# Designing a nanobody against coactosin-like protein

The target is coactosin-like protein: MATKIDKEACRAAYNLVRDDGSAVIWVTFKYDGSTIVPGEQGAEYQDFIQECTDDVRLFAFVRFTTGDAMSKRSKFALITWIGENVSGLQRAKTGTDKTLVKEVVQVPSASADDETCDAESPSLFRAHL

The starting nanobody, numbered sequentially along its chain: EVQLLESGGGLVQPGGSLRLSCAASGRAPSISMTGWFRQAPGKGREFVATIRTSDGSTYYGDSVKGRFTISRDNSKNTAYLQMNSLRAEDTAVYYCAAQYAYTKGYRDPLMYAYWGQGTQVTVSS

Folding the sequences together gives this model.
């Protein structure tokens, strides 16, 4: 069954994270049947880490602020999370479905993506923060 | 895209009631949260109430709990705010707000992407 994406809803969620004036610094994109839709969003990285459990697969768009007071910069990452208990079939399908999410999520050239986390552990993501 | 239109504001005496409506158009079935905020002159936006579409869970600001009730008619994509026992302190512009994704931070107006133009509620004798 072909995977679909709700482009309008996912783009709106992406835009909120992309907006430096927004309190939202992360959003997940989750499967609702065969359609990728917005899941959760938040202002605290710890809440995002709690979404990344061993039984789930999701994509996430995350904002990081770096630099000093004079030259603050926003960096963005598209994260593919595939939990350890996700089946091999679902794991492979999630890998190919990333292309659909990339149609919605545009990482700006001025704030290059430093890392694509294919993390199977929350500790890798925490180290990056 | 979602567009929000508030209605039902007006002038009411203390102790009276009003019912506000927030009609959503466009991609309204994809909305995860619909809420109300209010702003009195010279003050910031205050959280009033919100409802989660998926399970109907409702949440209220401390100043309105027990007096206001939020509800949603899924077939009309419309949220309602029933305001009872109104006080002068309830005078404000009331804004409807909506978001596609769920958030624990639902009290923060910065967590909502879509906003209506507002409707005036005035409580005065």

All structures and binding effects here are computational predictions, with no experimental measurements behind them.

## Trial 1

Problem: What happens if Tyr100 goes to Leu and Asp108 to Asn in the nanobody's CDR3?

Solution: The pair is predicted to weaken binding greatly and is dropped. Tyr100 rests against the target's helical Ala9 and Ala12, while Asp108 only grazes its Ala23. The variant cannot be placed reliably, so neither edit can be singled out.

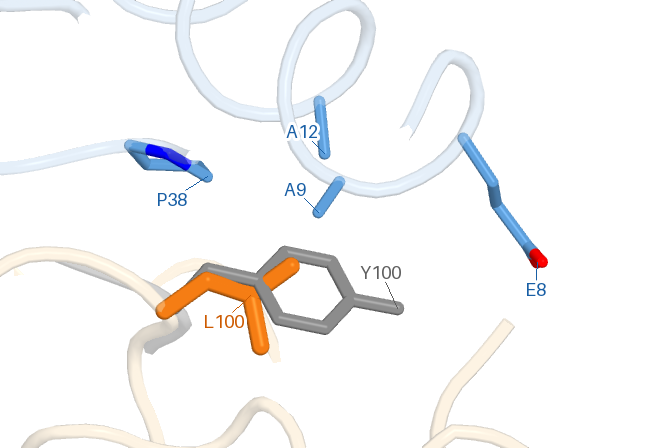
Tyr100 to Leu near target Glu8, Ala9, Ala12 and Pro38, with the old side chain gray, the new one orange and target residues blue. These views use one predicted model apiece and draw its polar contacts as dashes; the description keeps to bonds found in a majority of the models.

## Trial 2

Problem: How do Leu110 to Val and Ala113 to Ile, both in CDR3, fare?

Solution: Predicted binding weakens sharply, and the starting design remains the current lead. Leu110 lies against the target's Ala23, and Ala113 brushes its Leu16. Branching close to the backbone may strain the loop, but no dependable structure shows this.

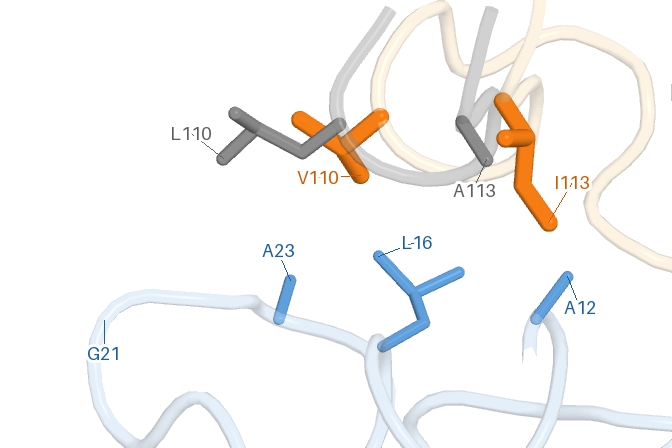
Leu110 to Val and Ala113 to Ile near target Ala12, Leu16, Gly21 and Ala23.

## Trial 3

Problem: What follows from Tyr102 to Arg with Asp108 to Gly in CDR3?

Solution: These edits are predicted to weaken binding severely and are set aside. Tyr102 forms backbone-to-backbone hydrogen bonds with Gly39 and Gln41 in a target strand. Arginine could in principle keep them, but the variant's position is uncertain, and either edit could be responsible.

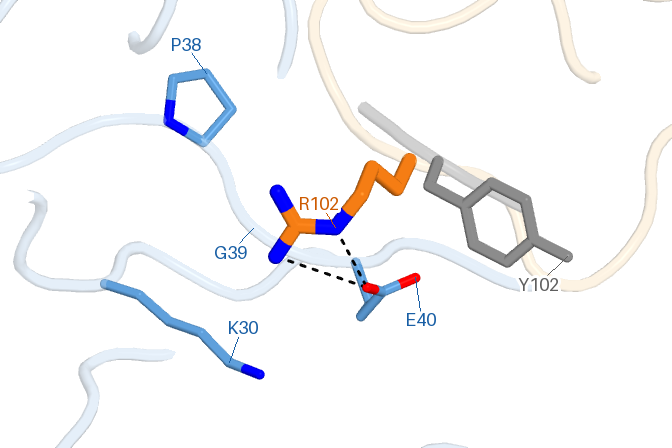
Tyr102 to Arg near target Lys30, Pro38, Gly39 and Glu40.

## Trial 4

Problem: What does Leu110 to Glu do in CDR3?

Solution: It is predicted to strengthen binding, and this design becomes the current lead. Glutamate packs against the target's Ala23 as leucine does, presumably through its methylene groups. That unchanged contact does not explain the gain.

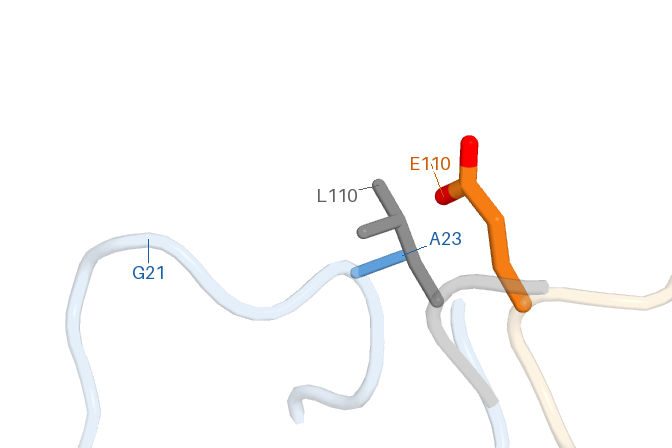
Leu110 to Glu near target Gly21 and Ala23.

## Trial 5

Problem: Does Thr34 to Met in CDR1 matter?

Solution: Predicted binding is essentially unchanged, so Thr34 stays. Neither side chain makes lasting contact with the target, which probably explains the indifference.

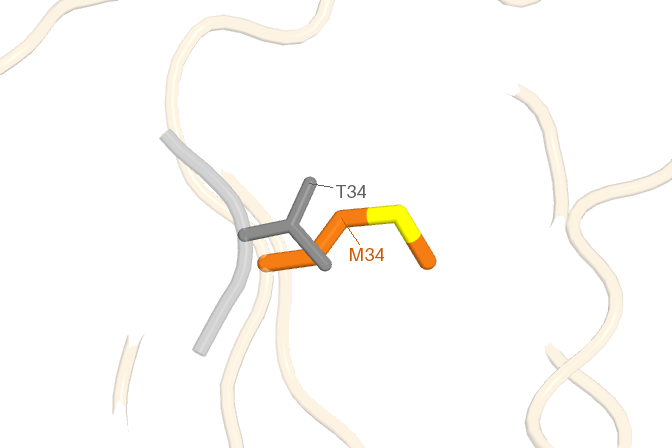
Thr34 to Met, with no target residue close enough to draw.

## Trial 6

Problem: What comes of Tyr102 to Trp in CDR3?

Solution: Tryptophan is predicted to strengthen binding and joins Glu110 in the current lead. The backbone hydrogen bonds to the target's Gly39 and Gln41 persist, while the nanobody's Gln99 loses its hydrogen bond to Gln41. The larger ring may shield the paired backbones from water, though no new contact accounts for the gain.

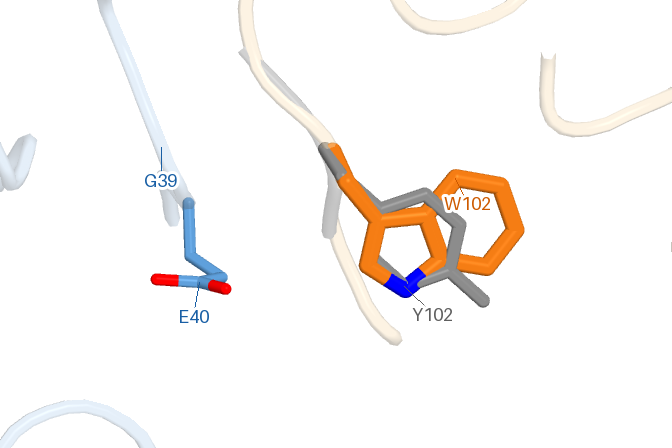
Tyr102 to Trp near target Gly39 and Glu40.

## Trial 7

Problem: How does CDR3 respond to Tyr100 to Gly plus Trp102 to His?

Solution: The combination is predicted to weaken binding and is discarded. Tyr100 covers the target's Ala9, Ala12 and Pro38, whereas glycine only skims Pro38. His102 keeps the backbone bonds and adds packing against target Glu40. Elsewhere, the nanobody's Val2 and Ser30 gain contacts, and its Met111 leaves target Gly42. Uncovering the nonpolar patch is a plausible cost, but histidine may contribute.

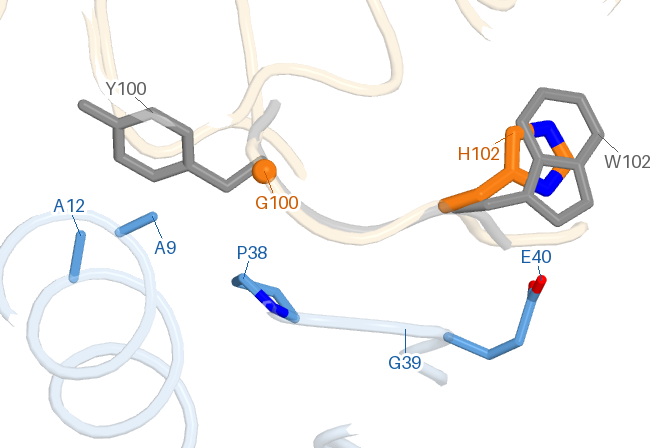
Trp102 to His and Tyr100 to Gly near target Ala9, Ala12, Pro38, Gly39 and Glu40.

## Trial 8

Problem: What is the effect of Met111 to Leu in CDR3?

Solution: A large loss of binding is predicted, so methionine stays. Leucine keeps the packing against target Ala23 and Val24 and the backbone bond to Gln41, but no longer reaches Gly42. The nanobody's Gln99 regains its hydrogen bond to Gln41. Such modest shifts hardly explain the loss; perhaps a flexible, unbranched chain fits better.

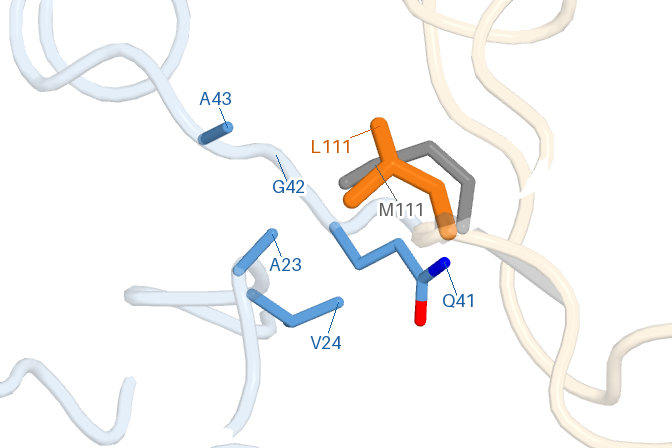
Met111 to Leu near target Ala23, Val24, Gln41, Gly42 and Ala43.

## Trial 9

Problem: Moving to CDR2, what does Arg52 to Tyr do?

Solution: Tyrosine is predicted to weaken binding markedly and is not kept. In the current lead, Arg52 forms a salt bridge with the target's Glu40. A neutral ring cannot replace that charge pairing, and no trustworthy complex emerges.

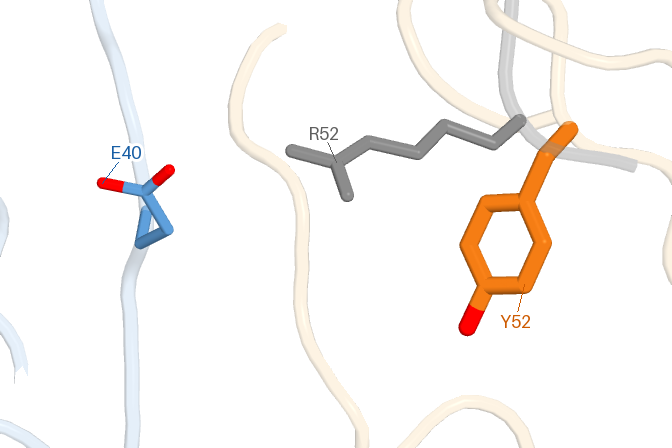
Arg52 to Tyr near target Glu40.

## Trial 10

Problem: And what about Arg52 to Glu?

Solution: Predicted binding weakens, though less than with tyrosine, and Arg52 is retained. Glu52 has no stable target contact, and the nanobody's Met111 slips off target Gly42. Both replacements remove the positive partner for Glu40, suggesting that charge matters, although it cannot explain why tyrosine fares worse.

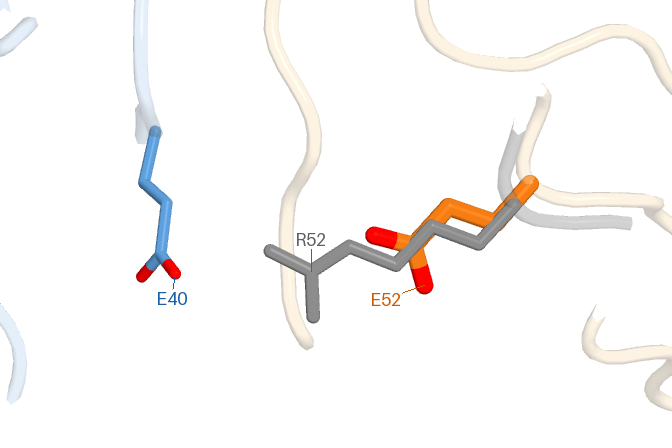
Arg52 to Glu near target Glu40.

## Trial 11

Problem: What results from Tyr100 to Leu with Lys104 to Ala in CDR3?

Solution: Together they are predicted to weaken binding greatly, leaving the current lead in place. The edits remove the ring over target Ala9, Ala12 and Pro38 and the amine that hydrogen-bonds to target Gln50. The variant's placement is unreliable, and the two effects cannot be separated.

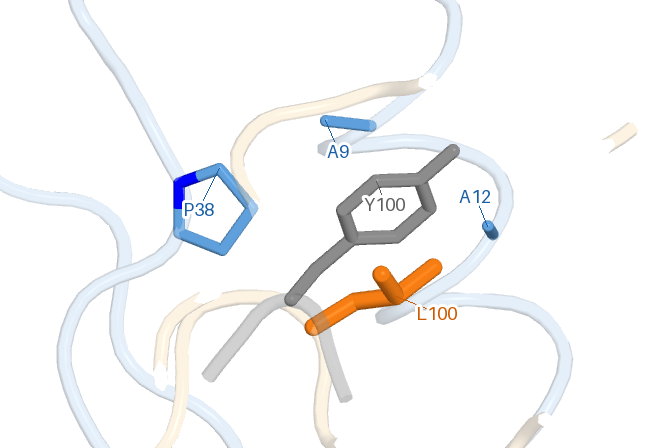
Tyr100 to Leu near target Ala9, Ala12 and Pro38, with the variant laid onto the earlier design's pose.

## Trial 12

Problem: How do Arg27 to Met in CDR1 and Gly105 to Asp in CDR3 play out?

Solution: The pair is predicted to strengthen binding, and both enter the current lead. Arg27 packs against the target's Glu8, which methionine merely grazes. Gly105 has no lasting contact, while Asp105 sits near the like-charged target Asp47, normally a liability. However, the nanobody's Lys104 trades its bond to Gln50 for packing and a salt bridge with Asp47, which may compensate. Met111 loses target Gly42 despite the gain, so that contact seems dispensable.

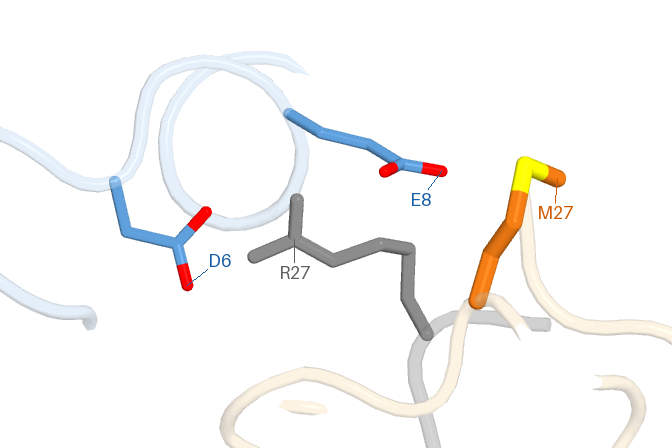
Arg27 to Met near target Asp6 and Glu8.

## Trial 13

Problem: What if CDR1 takes Met27 to Arg and Met33 to Leu?

Solution: Binding is predicted to weaken steeply, and neither edit is kept. Arg27 packs against the target's Glu8 again, while Leu33 loses methionine's faint touch on target Gln41. These small differences do not explain so large a drop.

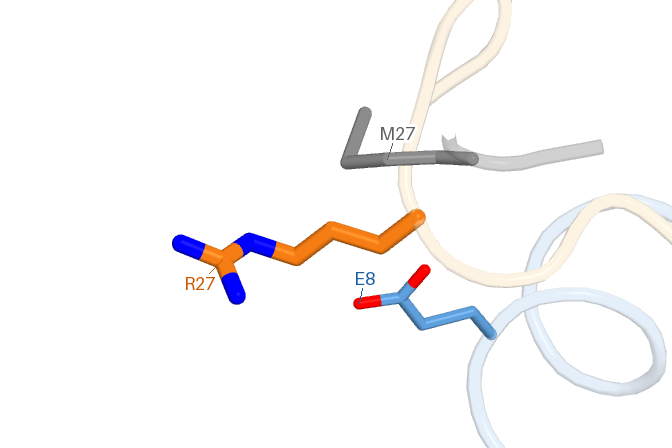
Met27 to Arg near target Glu8.

## Trial 14

Problem: What does Met27 to Arg do alone?

Solution: It leaves predicted binding about level, so Met27 stays. Arginine replaces a glancing contact with target Glu8 by a salt bridge to Asp6, perhaps too exposed to water to add much. This result points to Asp105 as the source of the gain in trial 12, and to Leu33 for the loss in trial 13.

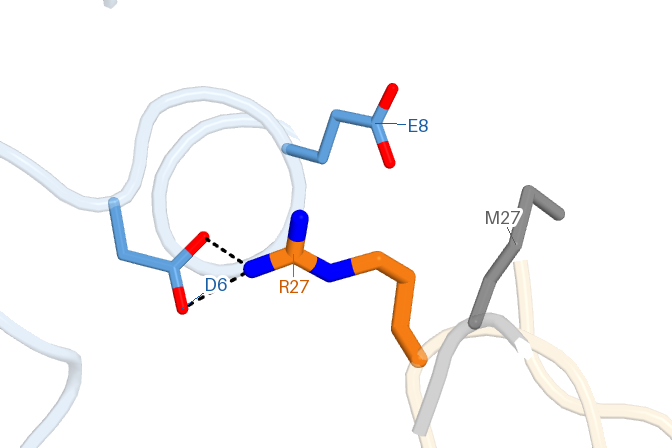
Met27 to Arg near target Asp6 and Glu8.

## Trial 15

Problem: What happens when Met27 to Arg accompanies Trp102 to Tyr?

Solution: This pairing is predicted to weaken binding and is dropped. Arg27 forms salt bridges with the target's Asp6 and Glu8, and Tyr102 keeps the backbone bonds to Gly39 and Gln41. Since Arg27 alone is neutral, losing tryptophan is the likely cause, consistent with trial 6.

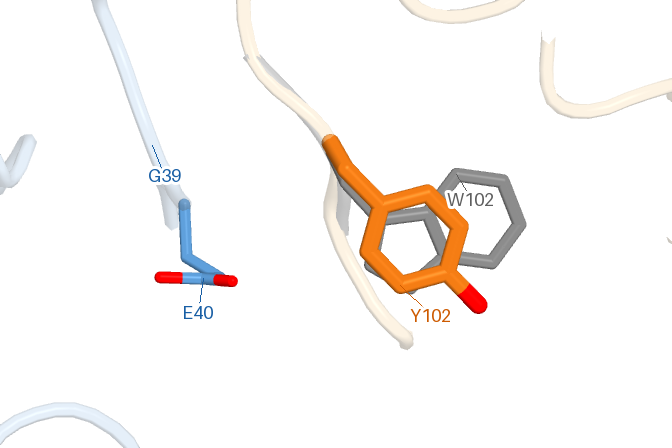
Trp102 to Tyr near target Gly39 and Glu40.

## Trial 16

Problem: How does Met27 to Arg fare with Gln99 to Val in CDR3?

Solution: No clear change in binding is predicted, and the current lead stands. Arg27 again pairs with target Asp6 and Glu8. Gln99 packs against target Gln41, whereas valine only brushes Gln41 and Leu16, suggesting that this packing is not essential.

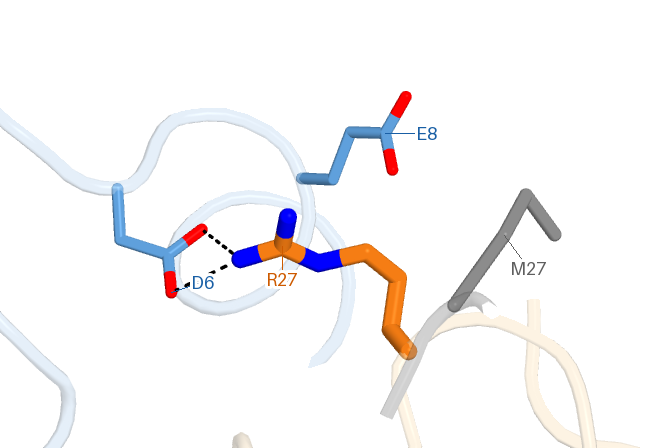
Met27 to Arg near target Asp6 and Glu8.

## What the target wants

The best design carries Arg27 to Met, Tyr102 to Trp, Gly105 to Asp and Leu110 to Glu. It is predicted to bind far more strongly than the start, with a confidently modelled interface.

Its sequence: EVQLLESGGGLVQPGGSLRLSCAASGMAPSISMTGWFRQAPGKGREFVATIRTSDGSTYYGDSVKGRFTISRDNSKNTAYLQMNSLRAEDTAVYYCAAQYAWTKDYRDPEMYAYWGQGTQVTVSS

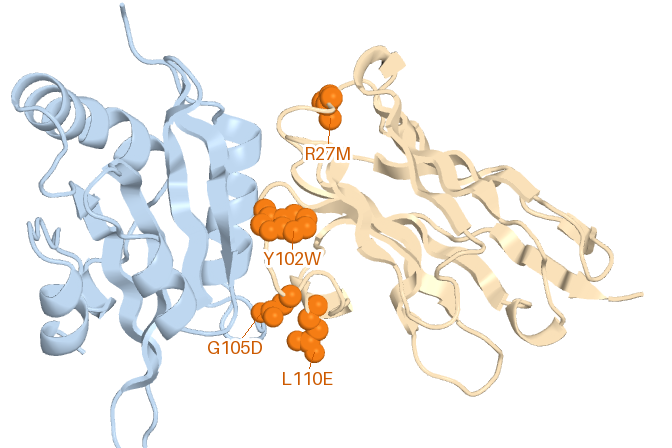
The whole final complex, with the target pale blue, the nanobody pale orange and side chains that differ from the start as orange spheres.

The predictions favor an interface carried by CDR3, with nanobody residues 101 to 103 lying along the target's Gly39 to Gln41 strand and tryptophan at 102. They favor flexible Met111 against target Ala23 and Val24, glutamate over leucine at 110, and Asp105 beside a Lys104 that pairs with target Asp47. Tyr100 over the target's Ala9, Ala12 and Pro38 also looks worth keeping, though it is never edited alone.

Outside CDR3, the predictions favor positive Arg52, which can pair with target Glu40, and methionine at 33. Nanobody positions 27, 34 and 99 tolerate the alternatives tried. The edits to avoid are leucine at 111 and probably 33, tyrosine or glutamate at 52, and a return to tyrosine at 102.